# Nanobody variants against an antirepressor C-terminal domain protein

The target is Antirepressor protein C-terminal domain-containing protein, from Gammaproteobacteria.

Target sequence: MNAPQRPQPPRVLGQRYTLQEAAALLGTGRNTLCKRLRELGMLDASNVATRPHTSTGRLVVELKAYENPGLGAERPYGKTLVTERGLLYIANRLNIRIQREAANDG

Starting nanobody, numbered sequentially rather than by an antibody scheme: EVQLVESGGGLVQPGGSLTLSCAASGFNHYMERAAWYRQAPGKKRELVAFIPPSGVALYMDSVKGRFTISRDNAKNSVYLQMNSLRAEDTAVYYCAAYWEGNPSASWGQGTLVTVSS

Predicted complex (target, then binder):
Amino acid sequence: MNAPQRPQPPRVLGQRYTLQEAAALLGTGRNTLCKRLRELGMLDASNVATRPHTSTGRLVVELKAYENPGLGAERPYGKTLVTERGLLYIANRLNIRIQREAANDG
Amino acid sequence: EVQLVESGGGLVQPGGSLTLSCAASGFNHYMERAAWYRQAPGKKRELVAFIPPSGVALYMDSVKGRFTISRDNAKNSVYLQMNSLRAEDTAVYYCAAYWEGNPSASWGQGTLVTVSS
Repeated sequence: MNAPQRPQPPRVLGQRYTLQEAAALLGTGRNTLCKRLRELGMLDASNVATRPHTSTGRLVVELKAYENPGLGAERPYGKTLVTERGLLYIANRLNIRIQREAANDG
Repeated sequence: EVQLVESGGGLVQPGGSLTLSCAASGFNHYMERAAWYRQAPGKKRELVAFIPPSGVALYMDSVKGRFTISRDNAKNSVYLQMNSLRAEDTAVYYCAAYWEGNPSASWGQGTLVTVSS
């Protein structure tokens, strides 16, 4: 199953957002965000983060394989995650205010 | 017909280094995608490193900072530089190549890496 429905985070997650989560924080949809990031050269055609954005810690690519071994199921892919640094960078580049639901209510 | 030939395996001490090579023949250019997998005794084959078409190398967390995958398009070859080797890196290492328009990987026969005192 590909659905990570249980909280079992790796020890080094930190503040890492999926592209969908980052899009929500930026007040946009995932597809729109990905398109803008591709236009900025931050993602390649497969939505995998590019250098230097991985080198600067803005984006992280998690190497994944399909869970069902077989033809094509063993083909690796990169899953792009956005760090907190990356989120701030993207917000600034796109002139978008980050939309945090609990923006310092606590 | 694509032929993959792996080389560079051997016996190495913990903390040591080793470079694996994977050369392809029968194509006029380069692998579109390439990966290294490994299989330790009694374990499932696991992904180690991957070069997607963009050329931005990706690594599993267990090898990040220690291993470097690279590709030489002129030689139609892919390499795995392994540094700071540990006993748990002991495995048969397999090269996998993915060619333009072909959903299936070509696999090498494997090369044994043993990390032991």

All structures and effects on binding described here are computed, and none has been measured experimentally.

## 1. P103E

P103E puts glutamate in place of a CDR3 proline that grazes target G72. Predicted affinity stays about the same, so the starting design remains the running best. E103 only brushes target R75, and their opposite charges form no salt bridge.

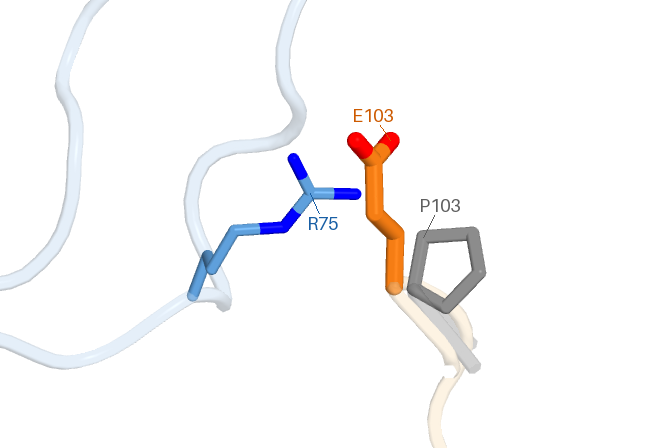
P103E near target R75, with the old side chain in gray, the new one in orange and target residues in blue. These views use one predicted model apiece and draw its polar contacts as dashes; the text counts only contacts that most of the models share.

## 2. L58K

L58K replaces a CDR2 leucine that rests on target strand residues V61 and L63. The sequence containing it is predicted to bind more loosely. No reliable binding mode emerges, probably because a charged side chain suits this nonpolar patch poorly.

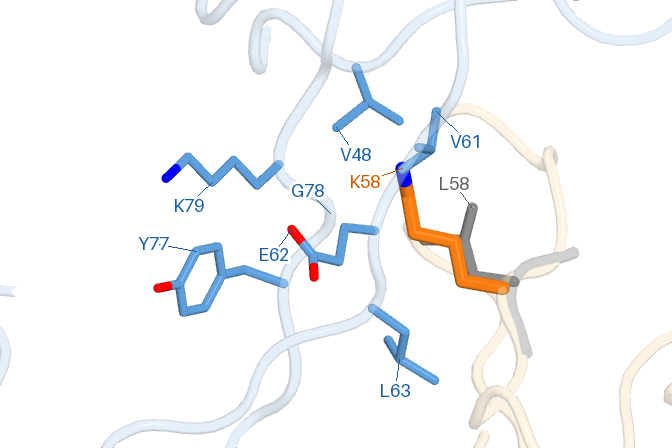
L58K, overlaid on the earlier design's pose, with target V48, V61, E62, L63, Y77, G78 and K79.

## 3. L58V

L58V shortens the same binder side chain over target V61 and L63. The modelled complex is likely looser than with the running best. The mutant's placement is uncertain, but valine, though still hydrophobic, may be too short to cover the patch.

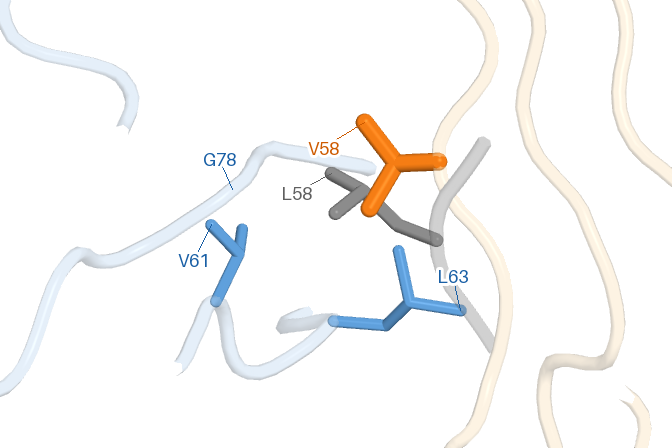
L58V with target V61, L63 and G78.

## 4. P103T

P103T substitutes threonine for the CDR3 proline that skims target G72. Swapped into the running best, the change has little effect on predicted binding and is not kept. T103 makes no lasting contact, suggesting that this position contributes little.

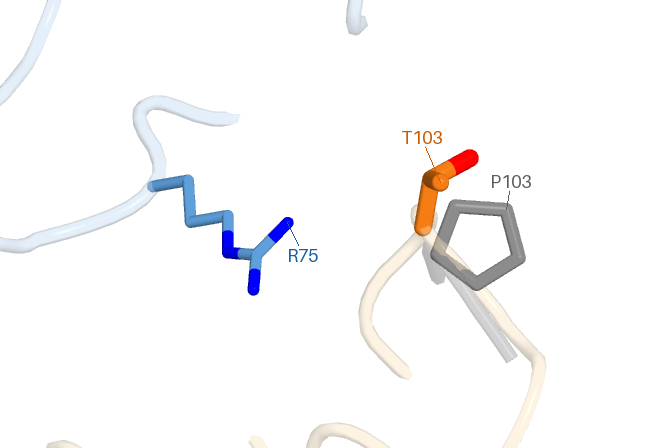
P103T with target R75.

## 5. F50G

F50G removes a CDR2 aromatic ring that lies against target L63 and P76. Next to the running best, this mutant is predicted to bind worse. It has no well-defined bound position, and losing the ring plausibly leaves a gap in the hydrophobic interface.

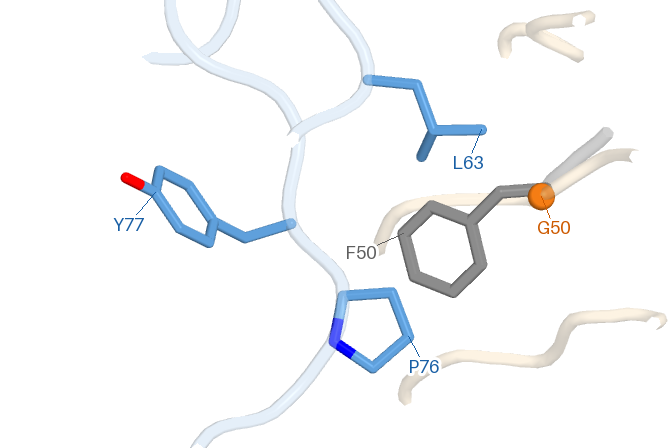
F50G with target L63, P76 and Y77.

## 6. L58F

L58F introduces an aromatic ring where the binder's leucine meets target V61 and L63. The change weakens predicted affinity. The mutant cannot be placed with confidence, perhaps because the larger, more rigid side chain fits poorly despite being nonpolar.

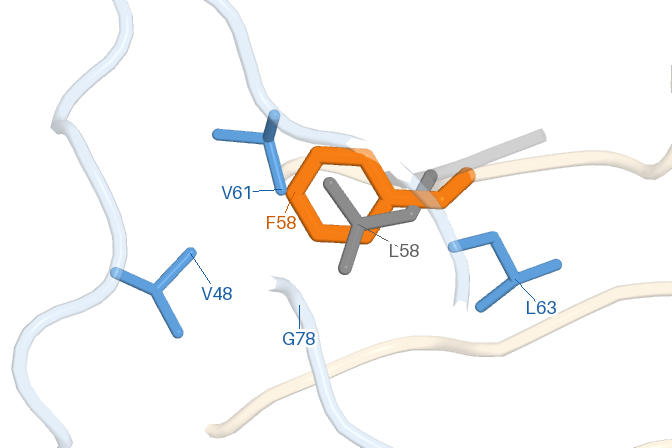
L58F with target V48, V61, L63 and G78.

## 7. L58Q

L58Q exchanges the leucine covering target V61 and L63 for a neutral, polar residue. This sequence is expected to bind more loosely. Again no dependable complex emerges. Together, the substitutions at binder position 58 suggest a need for both leucine's hydrophobicity and its shape.

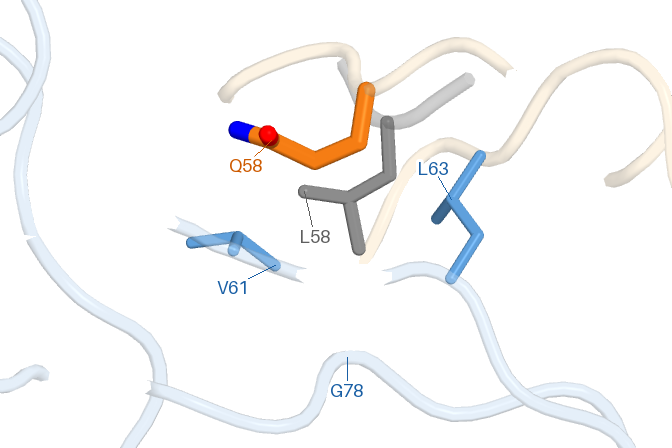
L58Q with target V61, L63 and G78.

## 8. S54N

S54N lengthens a CDR2 serine that just reaches target loop residue D44. The modelled complex is likely tighter, and this mutant becomes the running best.

N54 packs against target D44 and hydrogen-bonds to it and to the backbone of target A49. Binder V56 also settles against target R51. With its longer reach and its ability to donate and accept hydrogen bonds, the amide probably engages the loop more fully than a hydroxyl can.

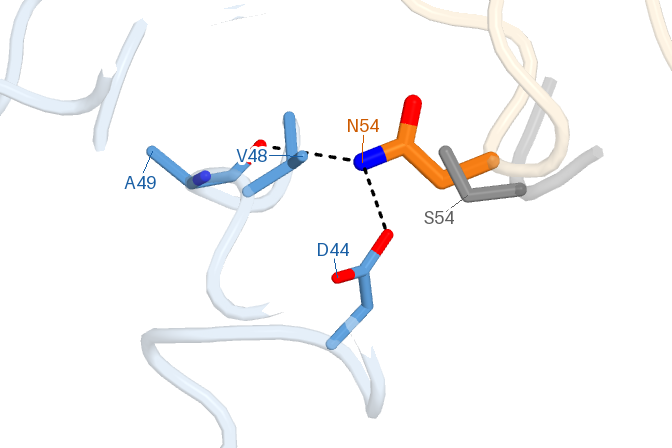
S54N with target D44, V48 and A49.

## 9. S104G

S104G removes the side chain of a CDR3 serine that has no consistent target contact. In the running best, the change leaves predicted binding essentially unaltered and is dropped. G104 only grazes target R75, so little appears to be gained or lost.

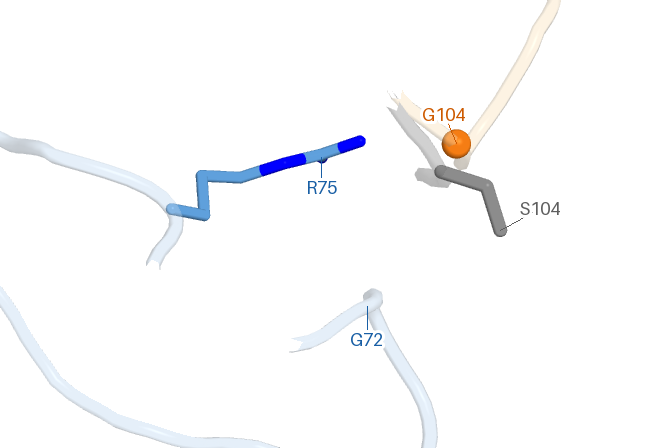
S104G with target G72 and R75.

## 10. G55Q

G55Q adds a side chain to a CDR2 glycine whose backbone hydrogen-bonds to target R51. Compared with the running best, the mutant is predicted to bind worse. Q55 holds no stable contact, and binder N54 loses its hydrogen bond to the target A49 backbone. Glycine's small size and backbone freedom may let this stretch of CDR2 seat properly.

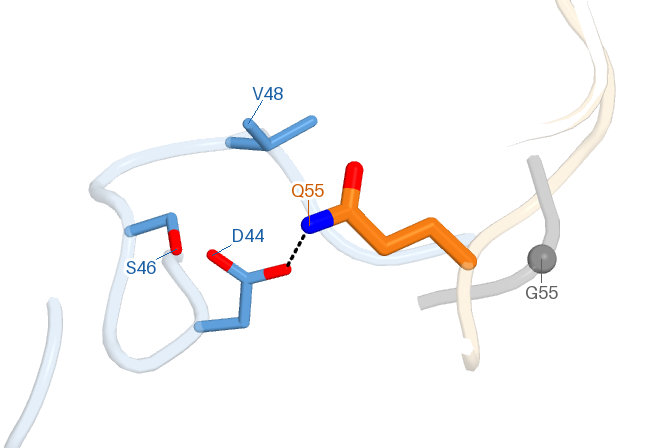
G55Q with target D44, S46 and V48.

## 11. R33L

R33L replaces a CDR1 arginine that sits close to the like charge of target R75. Predicted affinity falls sharply. No reliable bound arrangement emerges. Removing a repulsion might be expected to help, so the contacts do not explain the loss.

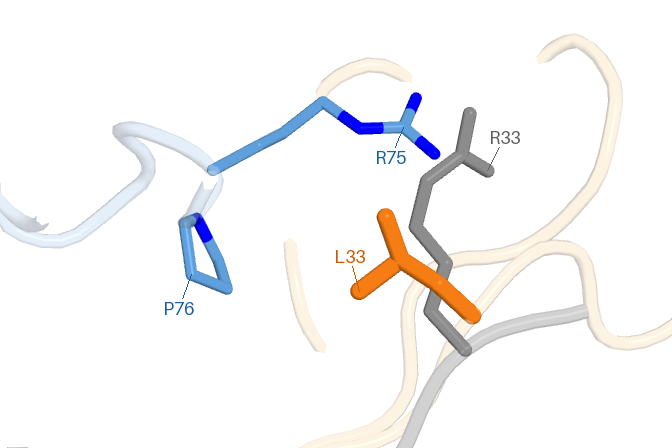
R33L with target R75 and P76.

## 12. Y98I

Y98I puts isoleucine in place of a CDR3 tyrosine that leans on target R75 and P76. The sequence containing it is predicted to bind more tightly, making S54N+Y98I the running best.

I98 keeps the same partners, and new contacts appear elsewhere. Binder Y37 packs against target A73, the binder N102 backbone hydrogen-bonds to target R75, and binder W107 hydrogen-bonds to the target L71 backbone. The more compact side chain may let the surrounding surfaces close in while preserving its own packing.

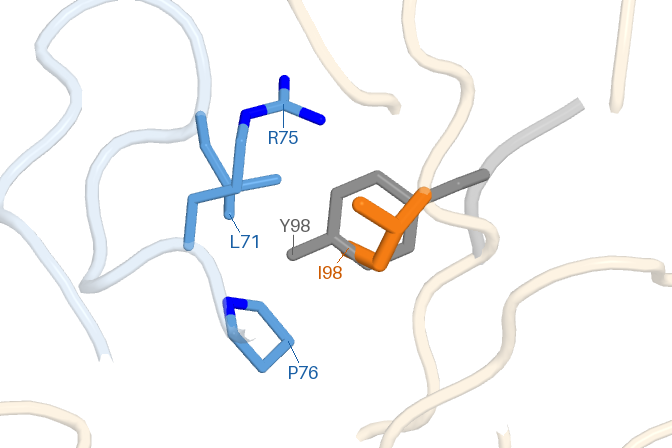
Y98I with target L71, R75 and P76.

## 13. G55F

G55F places a bulky ring on the CDR2 glycine whose backbone bonds to target R51. The modelled complex is likely looser than with the running best. The hydrogen bond survives, but binder V56 no longer rests on target R51. As with glutamine, a neighboring contact suffers, suggesting that a side chain here disturbs the loop.

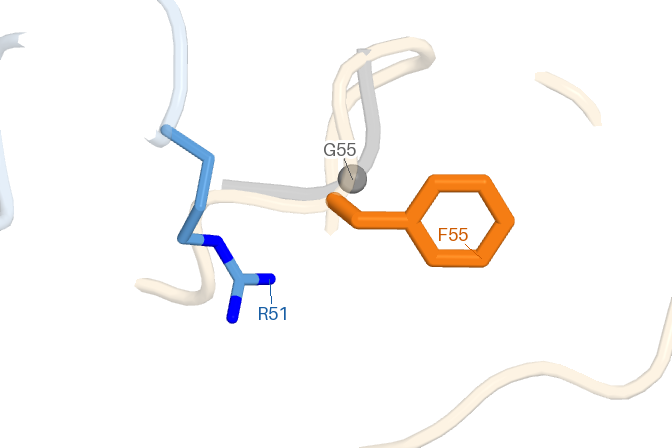
G55F with target R51.

## 14. I98V

I98V trims a carbon from the CDR3 isoleucine that contacts target R75 and P76. Introduced into the running best, the change impairs predicted binding.

V98 has no persistent target contact. Binder F50 loses its packing against target Y77, and the hydrogen bonds from binder N102 and W107 disappear, although the binder L47 backbone gains one to target E74. Valine seems too short for a site where tyrosine may be too bulky.

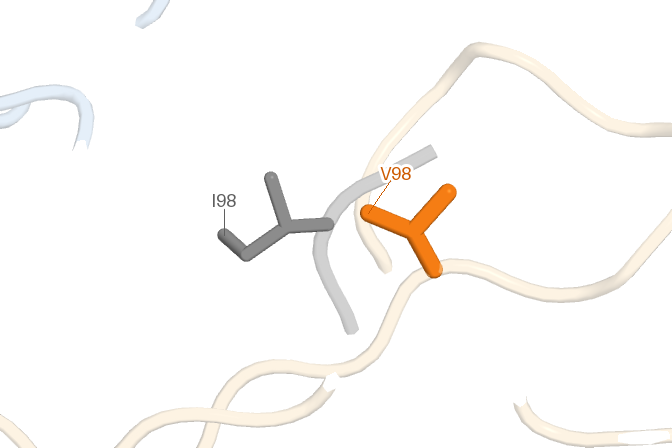
I98V, with the old binder overlaid on the new pose and no target residue near enough to draw.

## 15. R33L

R33L is now applied to S54N+Y98I, in which the binder arginine lightly touches target S46. Next to the running best, the mutant is predicted to bind far worse.

L33 brushes target R75. Packing is lost between binder V56 and target R51 and between binder M60 and target L63, as is the binder N102 hydrogen bond to target R75. These scattered losses hint at an indirect role for the arginine.

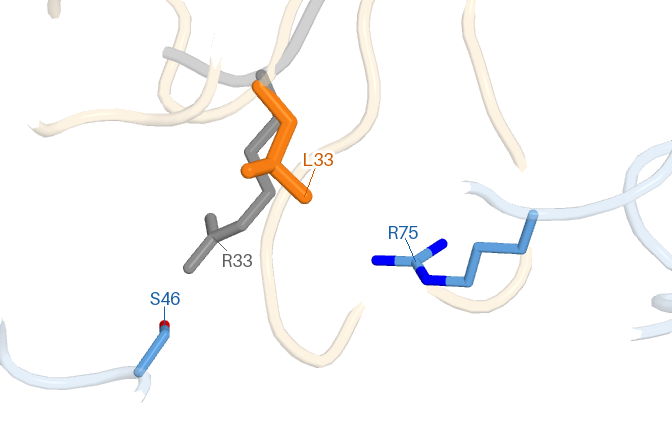
R33L with target S46 and R75.

## 16. N54V

N54V replaces the CDR2 asparagine, which packs against target D44 and hydrogen-bonds to it and to the backbone of target V48 and A49. The change greatly weakens predicted affinity. The mutant's position on the target is unresolved, but valine's side chain cannot form hydrogen bonds, which probably removes a polar anchor.

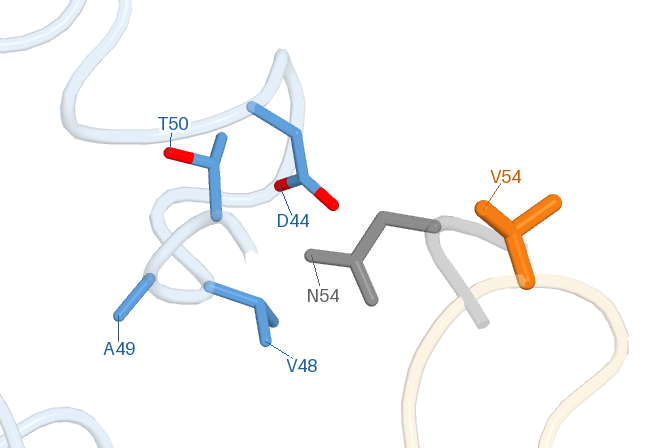
N54V with target D44, V48, A49 and T50.

## 17. S104P

S104P puts proline in place of the CDR3 serine, which now skims target helix residues G70 and L71. The resulting sequence is predicted to bind more tightly, and S54N+Y98I+S104P becomes the running best.

P104 packs against target G70 and L71, although binder N102 and W107 lose their hydrogen bonds to the target. The nonpolar ring's fit, perhaps helped by a stiffer loop, appears to outweigh those losses.

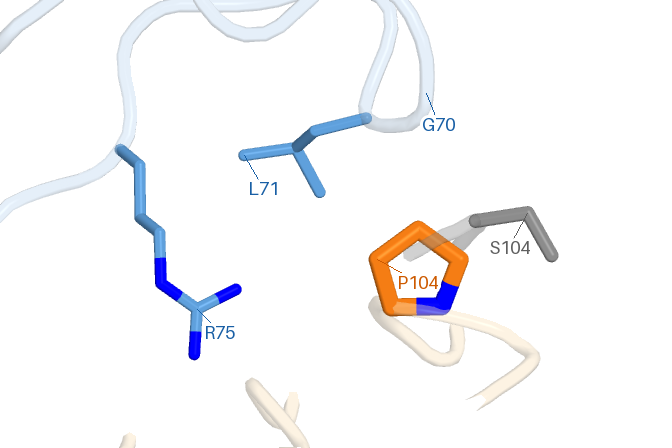
S104P with target G70, L71 and R75.

## 18. R33L

R33L is applied to S54N+Y98I+S104P, where the binder arginine still only grazes target S46. The modelled complex is likely far looser than with the running best. L33 makes no sustained contact, a difference too small to explain so large an effect.

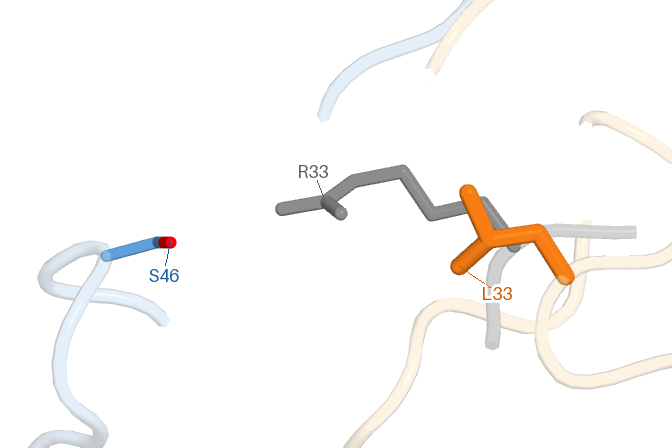
R33L with target S46.

## 19. E100Y

E100Y substitutes tyrosine for a CDR3 glutamate in marginal contact with target R75. Swapped into the running best, the change leaves predicted binding about the same and is not carried forward. Y100 packs against target R75, which may merely offset the loss of a complementary charge.

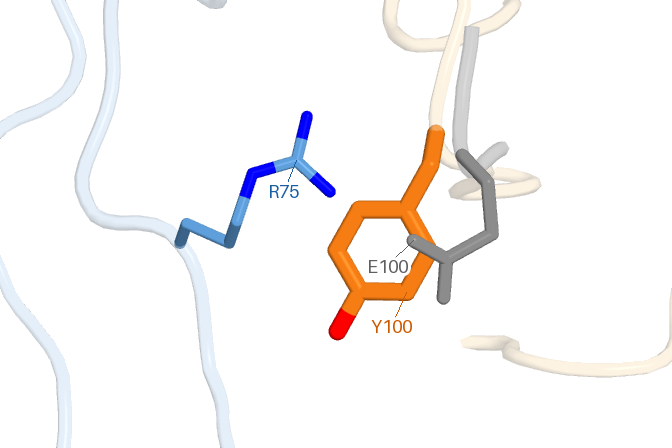
E100Y with target R75.

## The final design and what the predictions favor

The best design overall is S54N+Y98I+S104P. It is predicted to bind far better than the starting nanobody, and its interface is modelled with confidence.

Final sequence: EVQLVESGGGLVQPGGSLTLSCAASGFNHYMERAAWYRQAPGKKRELVAFIPPNGVALYMDSVKGRFTISRDNAKNSVYLQMNSLRAEDTAVYYCAAIWEGNPPASWGQGTLVTVSS

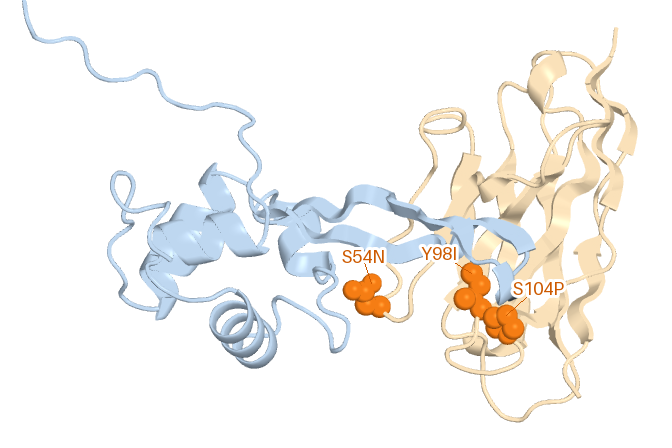
The final complex, with the target in pale blue, the binder in pale orange and the side chains of S54N+Y98I+S104P as orange spheres.

The predictions favor closely fitted hydrophobic side chains over target V61, L63, P76 and Y77, a surface covered by binder L47, F50, L58, M60 and I98. Phenylalanine is preferred to glycine at binder position 50, leucine to every alternative tried at 58, and isoleucine to tyrosine or valine at 98.

Around target D44 to R51, they favor polar bonding from CDR2. Binder N54 supplies an amide, G55 supplies a backbone hydrogen bond, and V56 adds packing. At target G70 and L71, they favor proline at binder position 104.

Other contacts come from binder residues that were not varied, so their importance is untested. Y37 meets target A73 and E74, K44 forms a salt bridge with target E67, the W99 backbone hydrogen-bonds to target R75, and W107 rests on target L71 and A73.

The changes tried at binder positions 100 and 103 make little predicted difference. The predictions argue against removing the ring at 50, adding charge or polarity at 58, resizing L58 or I98, and giving G55 a large side chain. They most strongly disfavor valine at 54 and leucine at 33, even though the direct contacts do not reveal why binder R33 matters.